Client: Which residue stands out at this site?

Consultant: A tyrosine on one of the target's helices, ringed by the nanobody's side chains and offering both an aromatic face and a hydroxyl. The structures we discuss are computed, as are all shifts in binding, which reflect a model's rating of predicted interfaces and no measurement.

Client: The target is a DUF86 domain-containing protein from Chloroflexota: MGEGVKALDAGYLELIKRLVDRLERLSADSTYAHHASGLRGSLLRNIGHIEAGIEVNTTELDQLVEYGFEILRQAAREIGAKR

The starting nanobody, numbered sequentially along its chain, is: QVQLQESGGGLEQPGGSLRLSCATSGVISSSNPMGWYRQAPGKQRELVATFVSESFTDYADFVEGRFTISRDNAKNTVYLQMNGLRPEDTAVYYCHAFRVRIRSGLSYDYWGQGTQVTVSS

Predicted starting complex, target first:
């Protein structure tokens, strides 16, 4: 098994889908909204490949997922900083 | 503790160039996504550029093609090449290593102390 290759399971796929939904729901006023849009496209392509049985780069997928959580975290900090 | 050390800031004229460097230390993996943020006085910190993977980099709209983020894994260093500098680019620039929570084990996000970029009018 190659380094960085990870077996994908239904739970991880569901986590990715929930992340996509959260990214879609970011306020258009957030400075992170356009970042979320670009990332959502990449995640959706990976979801489509997985569902079609096409092999994906799981190391890169993990990195994209972590970026998604970073966007959500930073958007939350942005809201908390507003008065 | 993990350390991020930014360098390469300074004073530049409009249209000039600077290359920011972010040296990372031991616990930050070459697979951690990395970002550059900036904060001008009285403004909220904002994301400038992100290196997610060799095939996915991301930039704020205001970059308008002027900046390039890159990573040298052999040197554990992330760069921000800044061209076409404008007075509105004046800010403290921070390097950031993203928290990794997908794998087991503890992870902590990390910030550098910042490097000042000043573009005169």

Each design changes the parent, meaning the best nanobody so far. How does V52F fare?

Consultant: The modelled interface deteriorates sharply. V52 in CDR2 nestles against that tyrosine, Y67, and the target's Q63 and L64. With phenylalanine, the nanobody cannot be placed reliably, so the space probably cannot hold a ring.

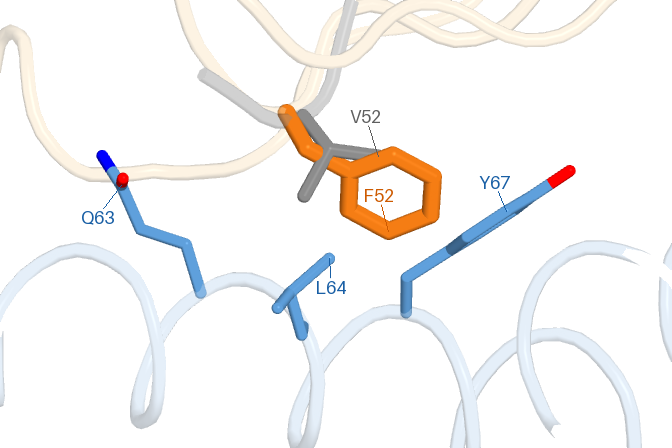
V52F overlaid on the parent's pose near target Q63, L64 and Y67, with old side chains gray, new ones orange and target residues blue. Each close-up shows one of several predicted models, with close polar atoms joined by dashes; only those that persist from model to model count as bonds in the text.

Client: What about S53K+F56M+F98W?

Consultant: It is far inferior by the score, and its pose is uncertain. In the parent, CDR2's S53 hydrogen-bonds to target E60, F56 covers target L39, S42, L64 and Y67, and CDR3's F98 rests on Y67 and E70. Any of the three changes could spoil the fit.

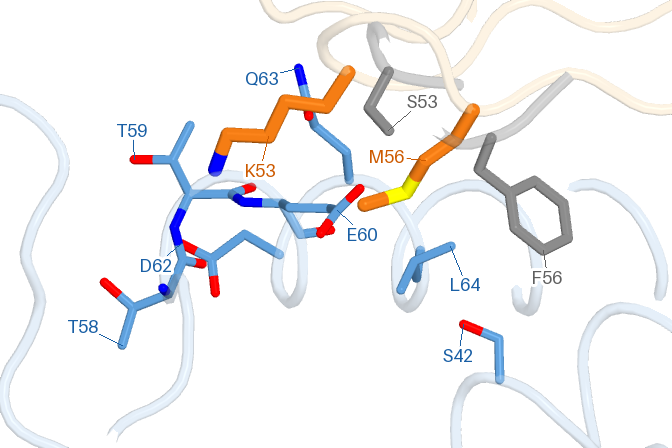
F56M and S53K overlaid on the parent's pose near target S42, E60, Q63 and L64.

Client: And S31T+V100L?

Consultant: This design is predicted to bind much more tightly and becomes the parent. V100 in CDR3 only grazes target E66, whereas leucine lies against E66 and F69 and adds a backbone hydrogen bond to E66. In CDR1, T31 trades a backbone hydrogen bond to target Q63 for packing, and the nanobody's N32 gains a bond to E66. Leucine's longer reach is a plausible cause, though the two changes are not separated.

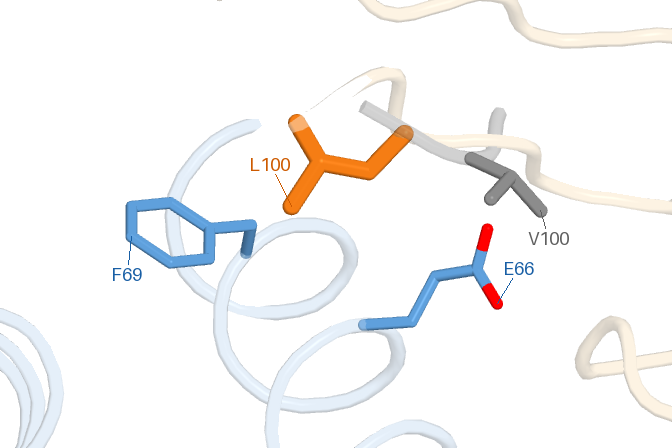
V100L beside target E66 and F69.

Client: What does T31I+N32D+R103L do?

Consultant: It is predicted to diminish binding greatly, with no dependable pose. Aspartate puts a negative charge where N32 bonds to target E66, which may repel it. T31 also loses its hydroxyl beside target Q63, while CDR3's R103 has no lasting contact to lose.

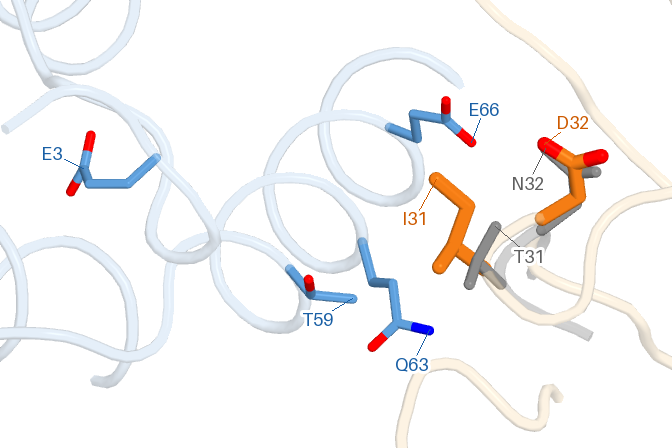
T31I and N32D near target Q63 and E66.

Client: How about T31N+D58N?

Consultant: By the score, it is markedly inferior. N31 hydrogen-bonds to target Q63, and N58 in CDR2 still touches and bonds with target H35 and Y67, now using H35's backbone. Aspartate's charge may suit the histidine better, but the contacts do not explain so large a drop.

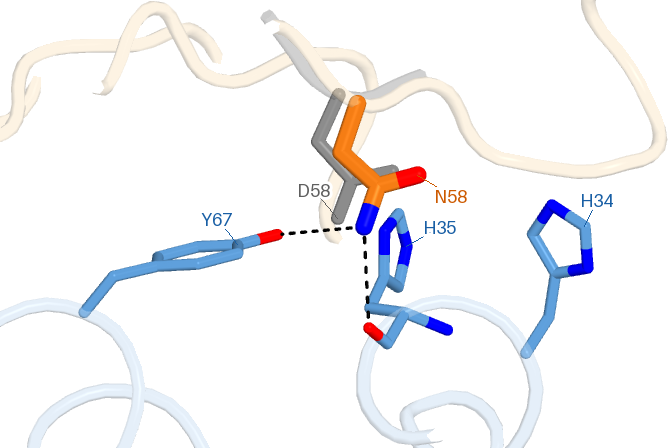
D58N beside target H34, H35 and Y67.

Client: And T31I+F56S?

Consultant: The modelled interface deteriorates severely, and the pose becomes unreliable. Serine is too small to cover target L39, L64 and Y67 as F56 does, which likely costs nonpolar packing. T31I may contribute too.

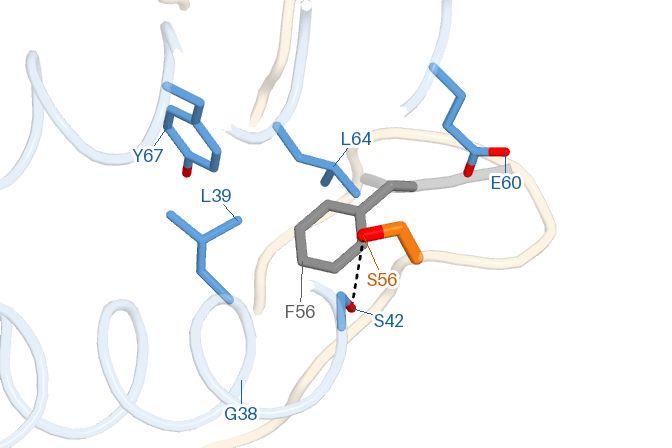
F56S near target L39, S42, L64 and Y67.

Client: What happens with S55D+Y59R+R99S?

Consultant: It is predicted to bind far more weakly. CDR2's S55 hydrogen-bonds to target E60, and aspartate replaces that bond with two neighbouring negative charges. Repulsion is the likeliest cause, since the nanobody's positions 59 and 99 hardly reach the target before or after.

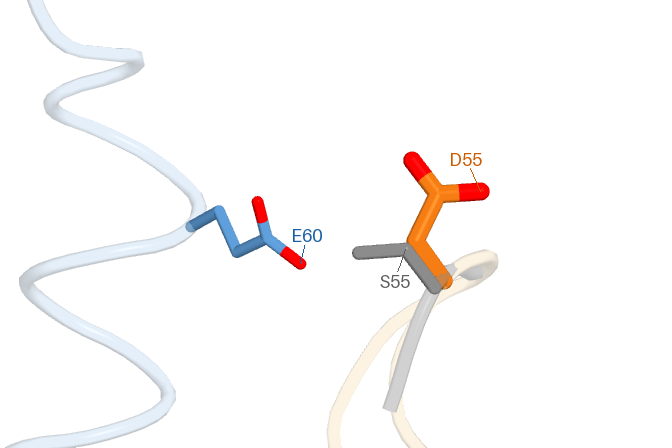
S55D beside target E60.

Client: How does F98E+I102Y do?

Consultant: Expect much weaker binding, with no trustworthy pose. In this parent, F98 lies across target E66, F69, E70 and R73, so glutamate swaps a ring for an acid between two acids. Tyrosine may also be too bulky where CDR3's I102 meets target Y12.

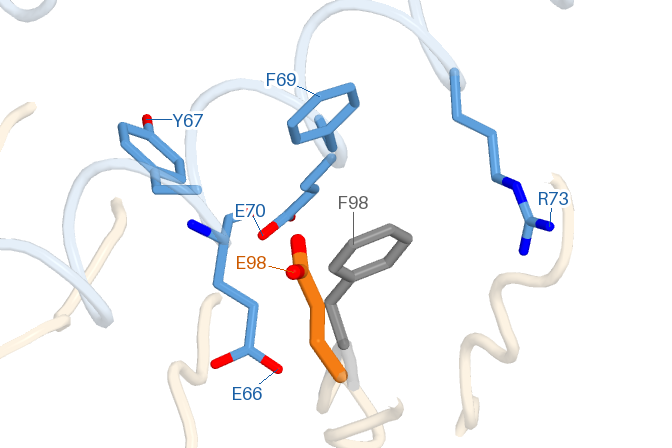
F98E overlaid on the parent's pose near target E66, F69, E70 and R73.

Client: And P33S+F56I?

Consultant: This pair is far inferior by the score and cannot be positioned with confidence. CDR1's P33 leans on target E66 and Y67, and serine offers less nonpolar surface. Isoleucine keeps position 56 hydrophobic but lacks the flat ring. Either loss could matter.

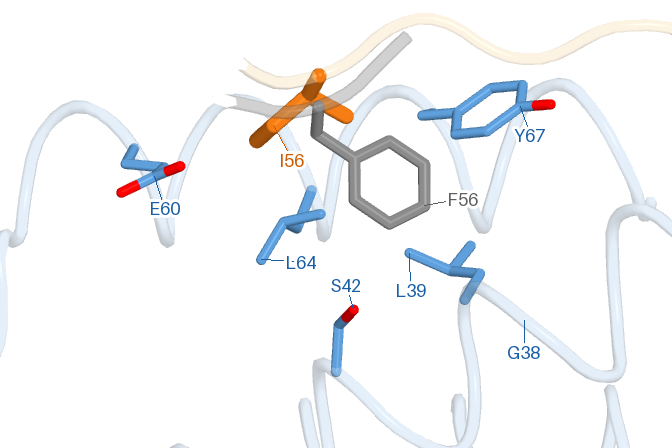
F56I near target L39, S42, L64 and Y67.

Client: What about S53T+S107Y+D109E?

Consultant: The modelled interface improves, making this the parent. T53 gives up serine's hydrogen bond to target E60 but packs against E60, Q63 and L64. In CDR3, Y107 exchanges hydrogen bonds to target R73 for one to E70, and lies against both. E109 keeps the salt bridge to target R77, loses R73 and Q74, and sits near the like-charged E70. Added packing may outweigh those costs, though no single change can be credited.

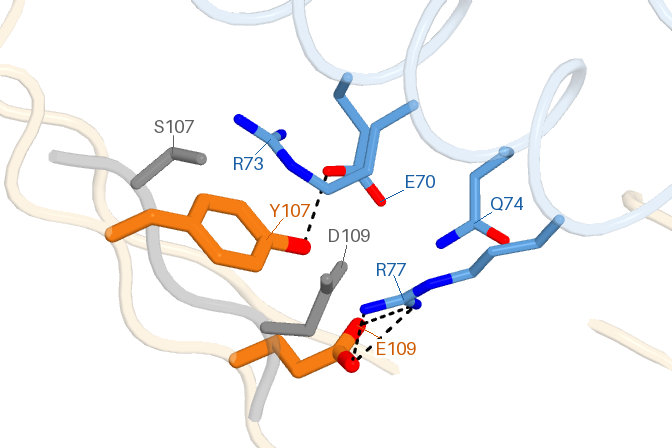
D109E and S107Y beside target E70, R73, Q74 and R77.

Client: And P33I?

Consultant: It is predicted to boost binding and is carried forward. By now P33 only brushes target Q63 and E66, while isoleucine settles against Q63. The larger side chain probably fills a gap, although hydrogen bonds from T31 to target Q63 and from framework D61 to target H34 disappear.

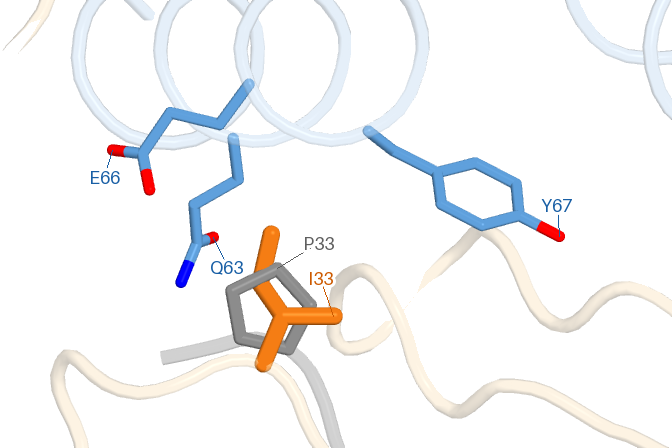
P33I beside target Q63, E66 and Y67.

Client: How does I33V+F56V+F98M fare?

Consultant: The modelled interface deteriorates greatly, leaving the pose in doubt. The changes trim the side chain against target Q63 and remove both rings flanking Y67. All three replacements are hydrophobic, which suggests that size and shape matter too.

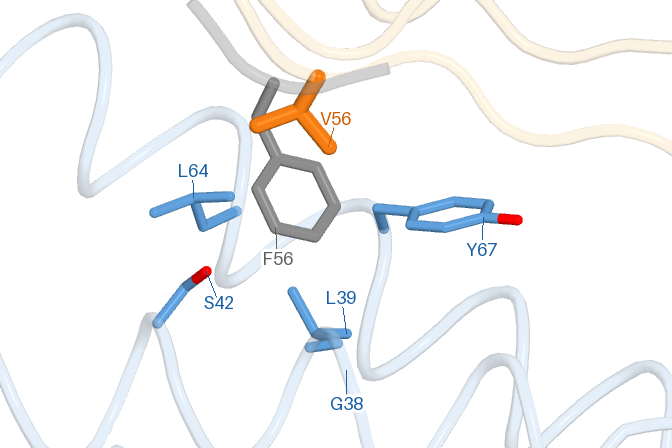
F56V near target G38, L39, S42, L64 and Y67.

Client: What about T53V+R99N?

Consultant: It is predicted to bind more weakly. V53 touches target E60 and Q63 just as threonine does. However, R99 forms a salt bridge with target E66 in this parent, and asparagine scarcely reaches it. L100's backbone bond to E66 also goes, so a looser hold there may explain the decline.

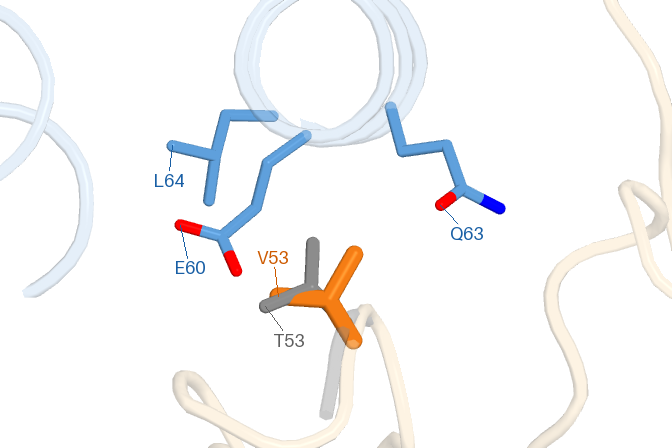
T53V beside target E60, Q63 and L64.

Client: And H96P?

Consultant: The score makes it greatly inferior. H96, at the base of CDR3, only skims target E70 and Q74, and proline makes no stable contact. F98 loses target E66, while I33 gains E66 and Y67. These shifts explain little, but proline's rigid backbone and missing amide hydrogen may disturb the strand supporting the loop.

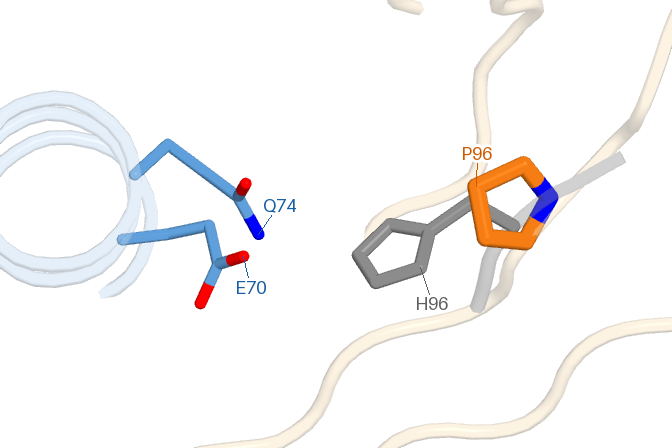
H96P near target E70 and Q74.

Client: What does F56R do?

Consultant: Predicted binding diminishes steeply. Arginine hydrogen-bonds to target S42 and the backbone of G38, but loses the ring's packing, including that on L39, L64 and Y67. As a lone change, it is the clearest sign that polar bonds do not make up for covering this nonpolar patch.

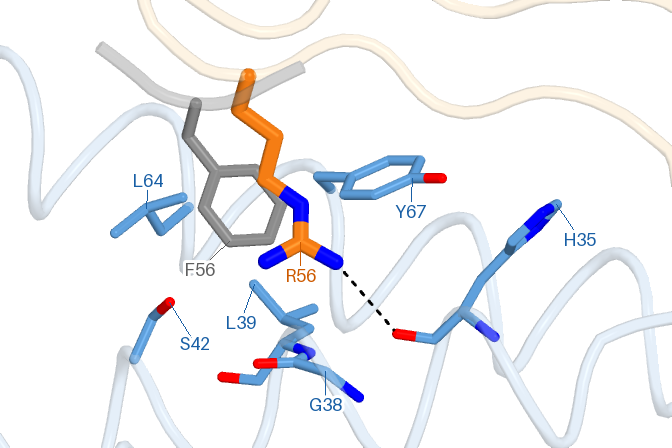
F56R beside target G38, L39, S42, L64 and Y67.

Client: How about H96N+F98R+L100H?

Consultant: The modelled interface deteriorates substantially. R98 forms a salt bridge with target E70, but approaches the positive R73 and loses packing on E66 and Y67. H100 holds target E66 but lets go of F69, and N96 has no persistent contact. Lost nonpolar packing and repulsion may both contribute.

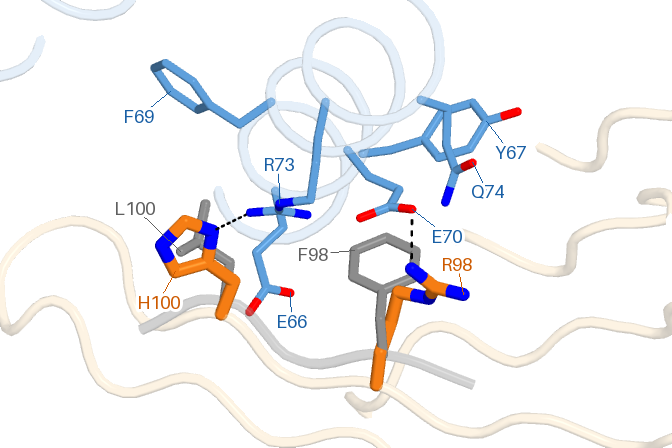
F98R and L100H beside target E66, Y67, F69, E70 and R73.

Client: And T53R?

Consultant: It is predicted to bind much more weakly, and no pose is convincing. T53 fits against target E60 and Q63. Arginine's charge might seem to suit E60, but the side chain is probably too long, which would also fit the earlier design containing S53K.

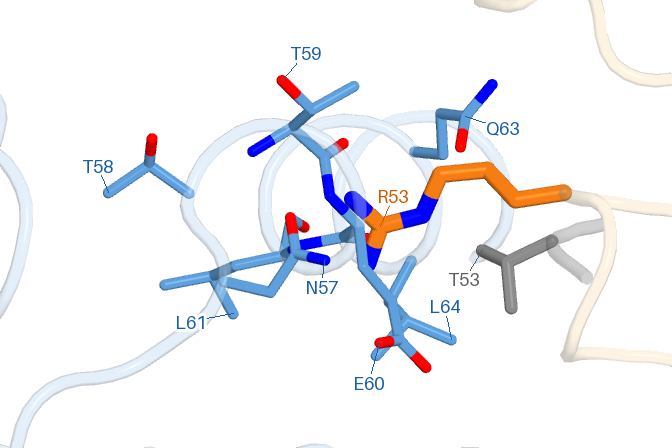
T53R overlaid on the parent's pose near target E60, Q63 and L64.

Client: Which design is best overall?

Consultant: The one carrying S31T+P33I+S53T+V100L+S107Y+D109E. It is far superior to the start by the score, and its interface is predicted with confidence.

Its sequence is: QVQLQESGGGLEQPGGSLRLSCATSGVISSTNIMGWYRQAPGKQRELVATFVTESFTDYADFVEGRFTISRDNAKNTVYLQMNGLRPEDTAVYYCHAFRLRIRSGLYYEYWGQGTQVTVSS

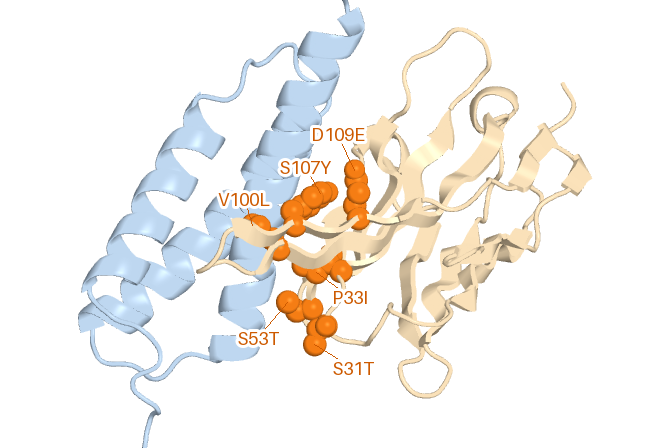
The final complex, with the target pale blue, the nanobody pale orange and side chains that differ from the start as orange spheres.

Client: So what does this target want from a binder?

Consultant: The predictions favor enclosing target Y67, with the nanobody's V52, F56 and F98 packed against it and T50 and D58 supplying hydrogen bonds. Position 56 appears to need a ring spanning target L39 and L64, position 52 a compact nonpolar side chain, and position 33 an isoleucine against target Q63.

From designs with several changes, they more tentatively favor small hydroxyl side chains at 53 and 55 beside target E60, R99 and L100 at target E66 and F69, Y107 across target E70 and R73, and an acid at 109 facing target R77.

They argue against bulk at 52 or 53, proline at 96, new acids beside the target's glutamates, and trading the rings at 56 or 98 for charged side chains.